# Reviewing a minibinder against a DUF2383 domain-containing protein

The starting design is a helical minibinder of 84 residues, set against a DUF2383 domain-containing protein from the Bacteroidota/Chlorobiota group.

Target: MSSLNTLERLIEEELDAMEAHQEEEEKVGDPKLKLVFHRLAELRAQGVAALQSYLNEVRPIAEVTRQINEMF

Starting design: NKVKRAAEKILEEAKDPVIKKMAKLLLEAIKKRIEKVGKEPTLEQIEVIAEKLVDKYELSPSEIAALYLVVRKIKKEVKKMEAA

This is the structural model for those sequences.
């Protein structure tokens, strides 16, 4: 298993956790507990952003990037 | 047009405001790609579109996470459509 596959799996796990916290935030009635789950989801989002940014820098998709640049 | 339909479904189903915002942003980029090129982007091209949107709009970590959640949902939905 390559290290890129490991990073992709970790990102998927972090996204799952983020989504689970958001779902719990919707379900709970106590506003203090809602805030806890909101903050937990934000922490997961920071991890996703960091991992995804690194993956974007190292993943070799240069030809597809050139094609998309012609759109932007 | 499986990618466009998947993005529309995810936008419609999204409840979280940041996820809805990112789904809308990605859907508009997909529509602009279709208009300019005459065909929808591949799933690999969606990854690049997302990367470019992060840079272009200087998205926050919450917006980045929401955007890539939308990308993941689009991929899963398109794969379901292809398996049917």

The structures and binding effects described here all come from computation, and experiments could show something different.

The binder's fourth helix lies along the target's helices, touching E12 to E19 and A45 to N56. Its second and third helices meet the target's C-terminal stretch, from N56 to F72. Each mutant carries substitutions in the binder and is compared with the baseline, the best design so far.

## R72N and K73D

Binder R72 lies against target L15, hydrogen-bonds to the E12 backbone and forms salt bridges with D16 and E19. Binder K73 also pairs with E19. With both replaced, predicted affinity falls sharply, and the mutant cannot be placed reliably. Removing positive charge and adding an aspartate beside an acidic patch probably causes repulsion, though the substitutions' effects cannot be separated.

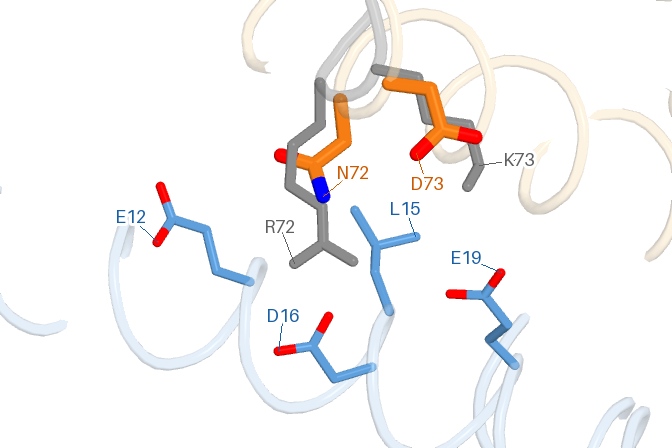
R72N and K73D by target E12, L15, D16 and E19, with old side chains gray, new ones orange and target residues blue. These views use one predicted model apiece and draw its polar contacts as dashes; the discussion ignores those that don't recur across predictions.

## R72H

Here histidine alone replaces the arginine that spans target E12, L15, D16 and E19. Predicted affinity rises, and R72H joins the baseline. The histidine rests against E12 and L15 and hydrogen-bonds to D16, while binder K76 gains a salt bridge to E19. A compact ring may fit this spot better, leaving charge pairing to nearby lysines.

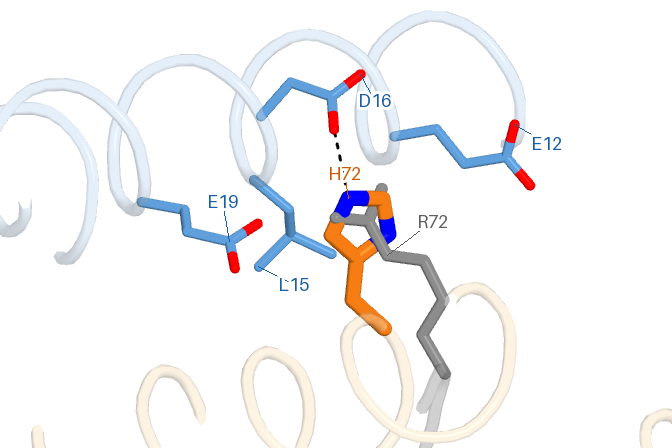
R72H with target E12, L15, D16 and E19.

## K36F

Binder K36, in the second helix, has no lasting target contact in the baseline. Phenylalanine leaves predicted affinity essentially unchanged and is not kept. Its ring reaches target E70 and M71, but this peripheral contact seems to add little.

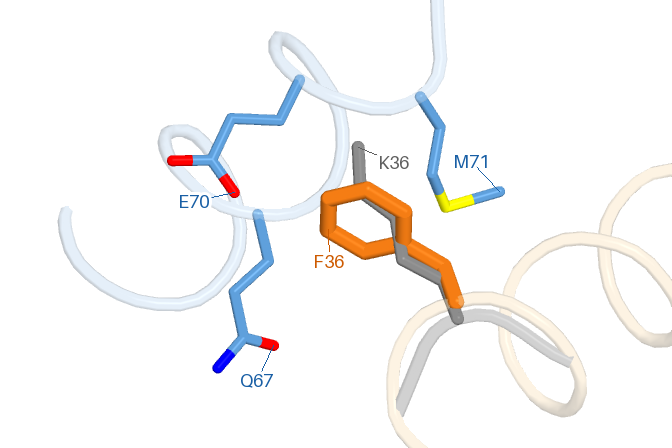
K36F near target Q67, E70 and M71, with the old binder overlaid on the new pose.

## D16M

The binder's own D16 sits in a loop without a consistent target partner. Predicted affinity holds level with methionine, so the baseline stands. The new side chain touches target Q22 and the fourth helix gains some packing, perhaps offset by the loss of binder K76's salt bridge to target E19.

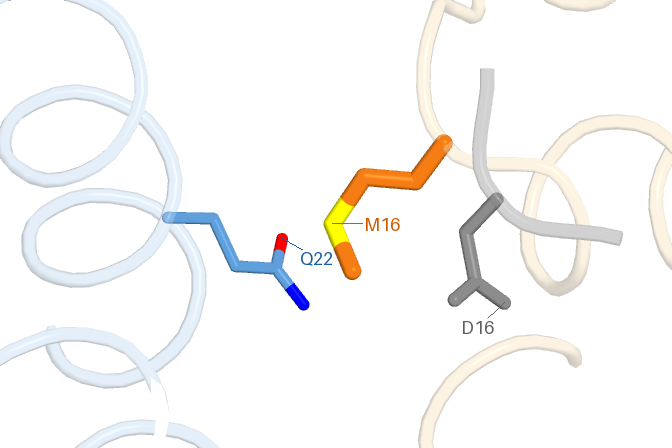
Binder D16M beside target Q22.

## E47D and I64T

Binder E47, in the third helix, grazes target R59, while binder I64 sits against target A49. Predicted affinity falls steeply for this mutant, which has no dependable pose. Threonine may weaken a hydrophobic contact, and the shorter aspartate may not reach R59; either could be responsible.

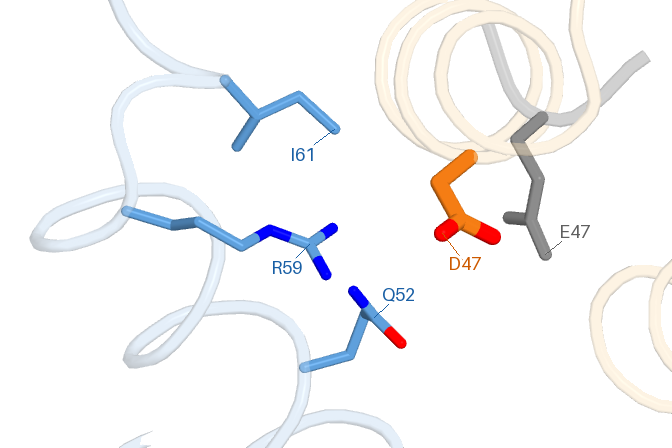
E47D with target Q52, R59 and I61.

## P61W and Y68H

Binder P61 only brushes target A49, whereas binder Y68 lies along target Q52 and hydrogen-bonds to N56. The result is a large fall in predicted affinity. Tryptophan contacts target A45 and Q46, and histidine keeps Q52 but loses the bond to N56. That loss, the tryptophan's bulk or both could explain the result.

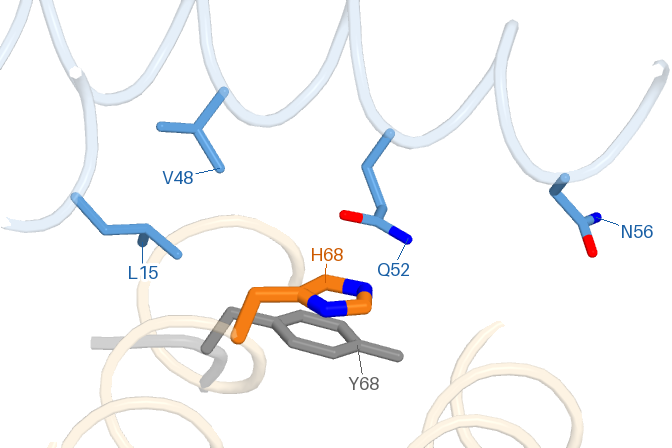
Y68H with target L15, V48, Q52 and N56.

## S62V

Binder S62, early in the fourth helix, makes no persistent contact with the target. With valine there, predicted affinity falls a long way. The valine just skims target A45, which does little to explain so large an effect; its branched side chain may be hard to accommodate in this arrangement.

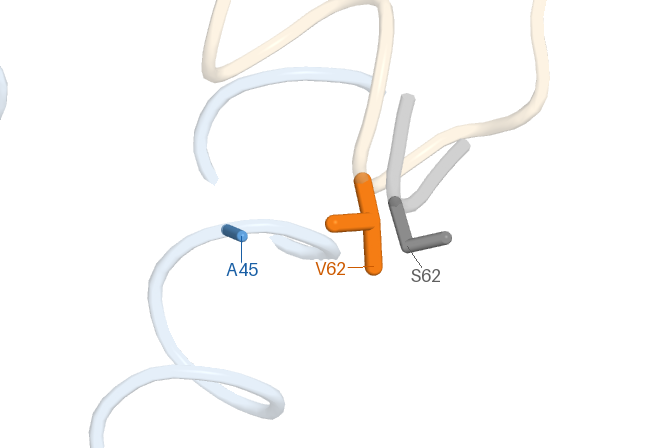
S62V beside target A45.

## L69Y

Binder L69 rests on the hydrophobic side chains of target L15 and M18. Predicted affinity falls with tyrosine, even though it keeps those contacts, reaches E19 and hydrogen-bonds to Q22. The site may suit leucine's size and shape better than a long, polar-tipped ring.

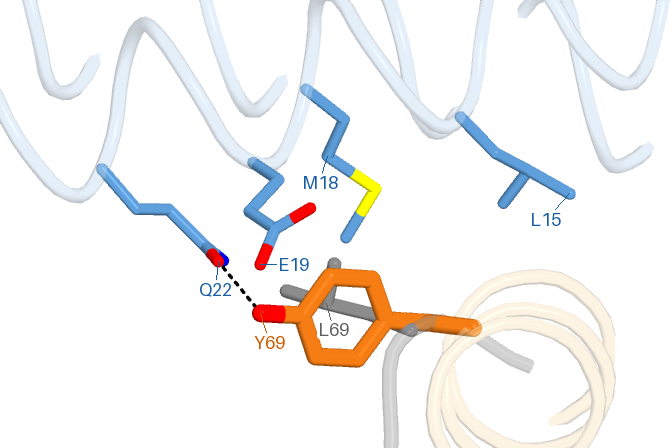
L69Y with target L15, M18, E19 and Q22.

## K76P

In the baseline, binder K76 forms salt bridges with target D16 and E19. Proline makes predicted affinity fall. It has no stable target contact, and new contacts around target V64 and Q67 do not compensate. Lost charge pairing is a likely cause, and proline may also distort the helix.

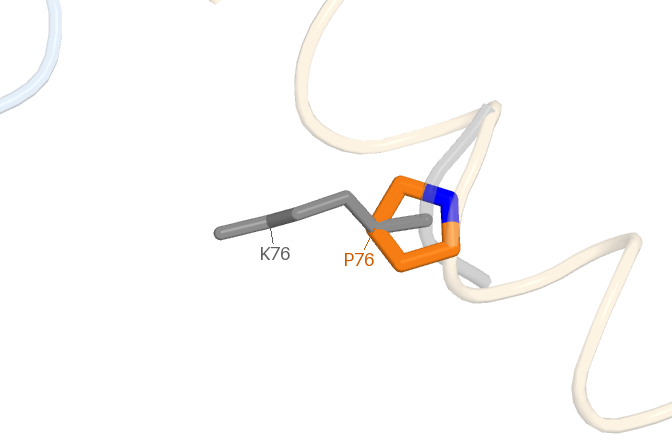
K76P, with the old binder overlaid on the new pose and no target residue close enough to draw.

## I64L and K73R

Binder I64 contacts target A49, and binder K73 both leans on target E19 and pairs with its charge. Predicted affinity falls when these conservative substitutions are combined. Leucine still meets A49 and arginine keeps the salt bridge, but packing against E19 at position 73 disappears, as does binder L69's contact with target M18. Shape seems to matter here, although neither substitution is tested alone.

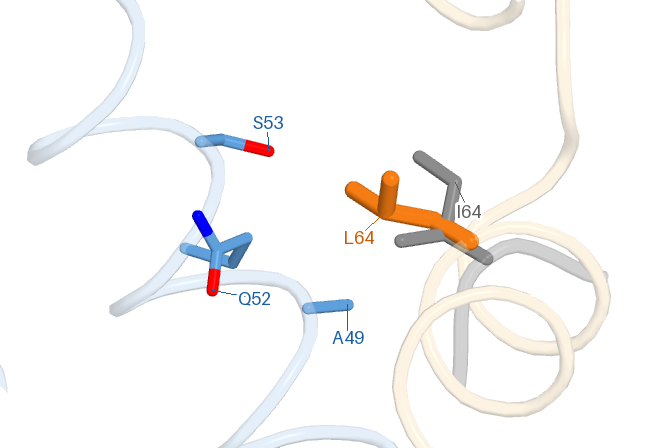
I64L with target A49, Q52 and S53.

## K76Y

Tyrosine now replaces the lysine that pairs with target D16 and E19, and predicted affinity falls. The ring finds no regular partner, and binder H72 loses target L15, despite some new packing elsewhere. Since tyrosine suits a helix better than proline does, the missing charge is the simplest explanation for both results.

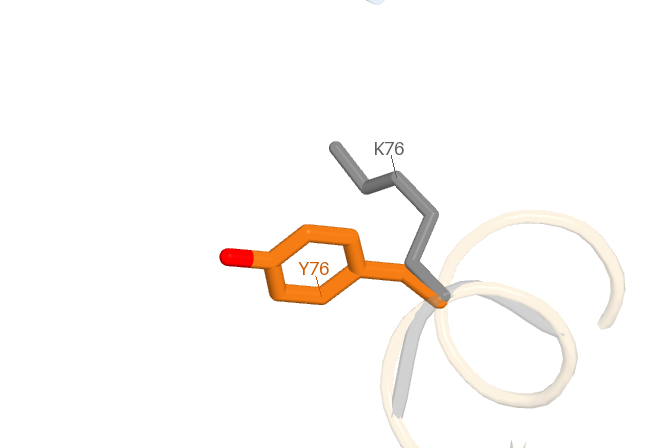
K76Y, with the old binder overlaid on the new pose and no target residue within drawing range.

## S62V and A65G

Binder S62 has no settled contact, while A65, a helical turn away, sits against target A45. Predicted affinity rises, and both substitutions join R72H in the baseline. Valine now lies against target E42 and Q46, and glycine lightly touches L15, M18, A45, V48 and A49. Binder I19 and P61 also pick up target Q22 and Q46, respectively.

Valine alone was strongly unfavorable, so removing the alanine's methyl group may let the helix settle into a position where valine fits. Glycine is not tested alone, which leaves each substitution's share of the gain unknown.

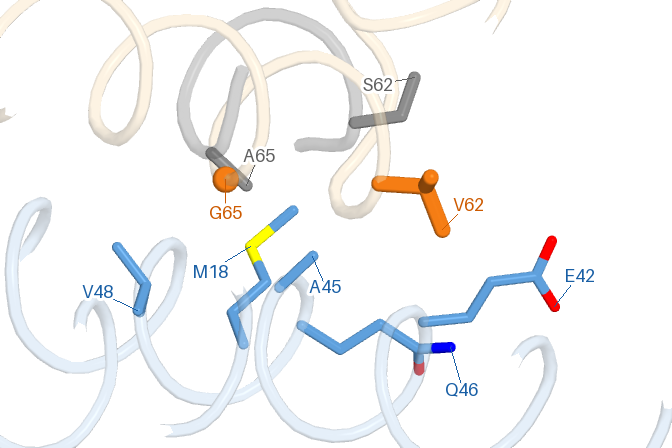
A65G and S62V with target M18, E42, A45, Q46 and V48.

## K36F with the updated baseline

Binder K36 still lacks a regular target partner. Once more, phenylalanine makes no real difference to predicted affinity and is left out. It touches only target M71, apparently too marginal a contact to matter.

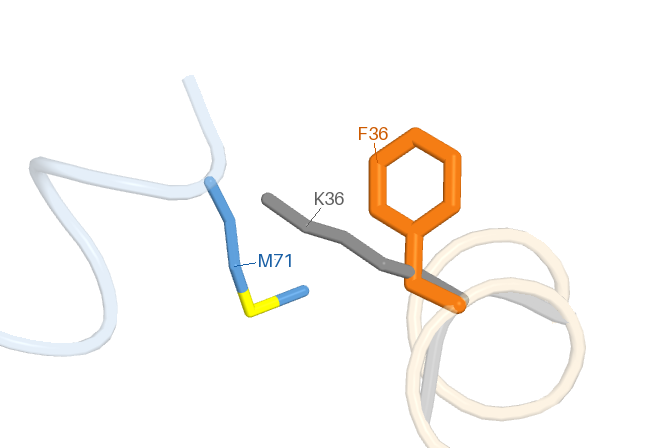
K36F beside target M71, with the old binder overlaid on the new pose.

## L69N

Binder L69 now covers target L15, M18 and E19. With asparagine, predicted affinity falls. The amide keeps M18 and hydrogen-bonds to E19 but gives up L15, and binder I19 loses target Q22. As with tyrosine, a new hydrogen bond seems a poor exchange for leucine's hydrophobic fit.

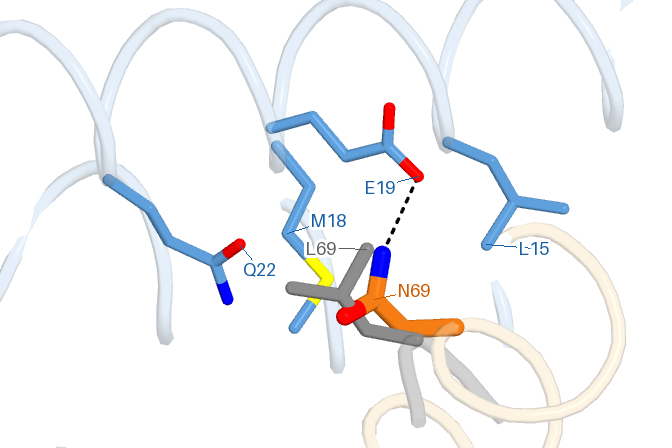
L69N with target L15, M18, E19 and Q22.

## V48A

The binder's V48, in the third helix, has no sustained target contact in this baseline. Predicted affinity stays about the same with alanine, which is not adopted. It meets target V64 and I68, and binder K52 also reaches I68, suggesting that this region can rearrange with little consequence.

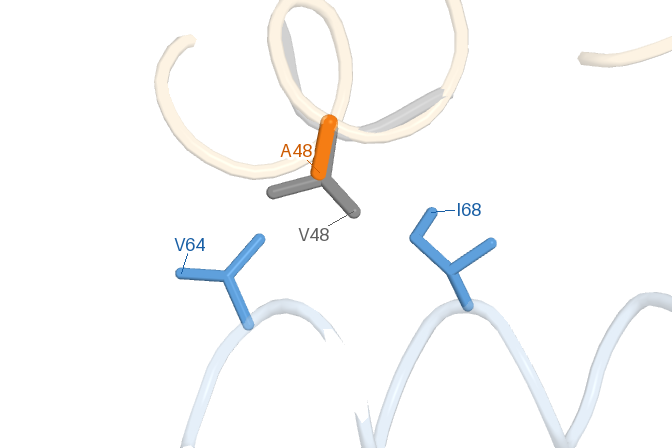
Binder V48A near target V64 and I68, with the old binder overlaid on the new pose.

## K36F and V48A

Neither binder K36 nor binder V48 holds a lasting contact in the baseline. Replacing them together leaves predicted affinity where it was, and the baseline stays. Phenylalanine meets target E70 and M71, alanine meets V64, and further contacts form with target E26, V64 and Q67. Added contact here again seems to bring little.

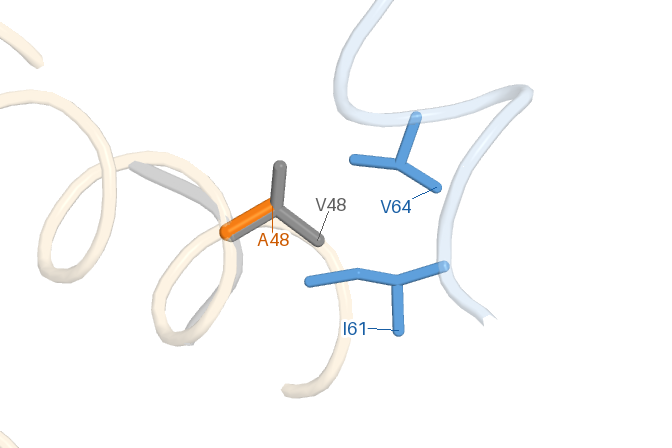
Binder V48A near target I61 and V64, with the old binder overlaid on the new pose.

## The final design and what the target favors

The best design carries S62V, A65G and R72H. Its predicted affinity is far above that of the start, and its interface is modelled with confidence.

Final design: NKVKRAAEKILEEAKDPVIKKMAKLLLEAIKKRIEKVGKEPTLEQIEVIAEKLVDKYELSPVEIGALYLVVHKIKKEVKKMEAA

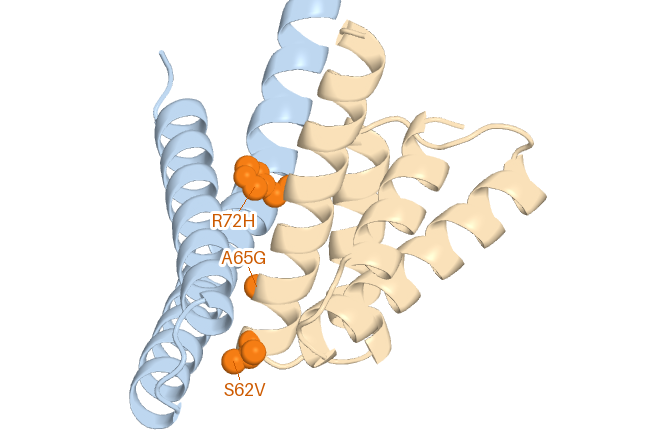
The final complex, with the target pale blue, the binder pale orange and side chains that differ from the start as orange spheres.

The predictions favor an interface carried by the binder's fourth helix. At the target's acidic patch, they prefer histidine at binder position 72, against E12, L15 and D16, with lysines at 73 and 76 pairing with E19. Leucine at binder position 69 suits target L15 and M18, and valine at 62 suits target E42 and Q46 when glycine occupies 65.

Binder I64 against target A49 and binder Y68 against target Q52 and N56 are worth retaining, as are binder P61 and E47, though these were changed only in paired substitutions. Binder K15 and I19 add edge contacts with target E26 and Q22.

The predictions argue against removing the positive charge facing target E19, placing polar side chains at binder position 69, or using valine at 62 while alanine remains at 65. The substitutions tried toward the target's C-terminal end, at binder positions 36 and 48, offer no computed gain.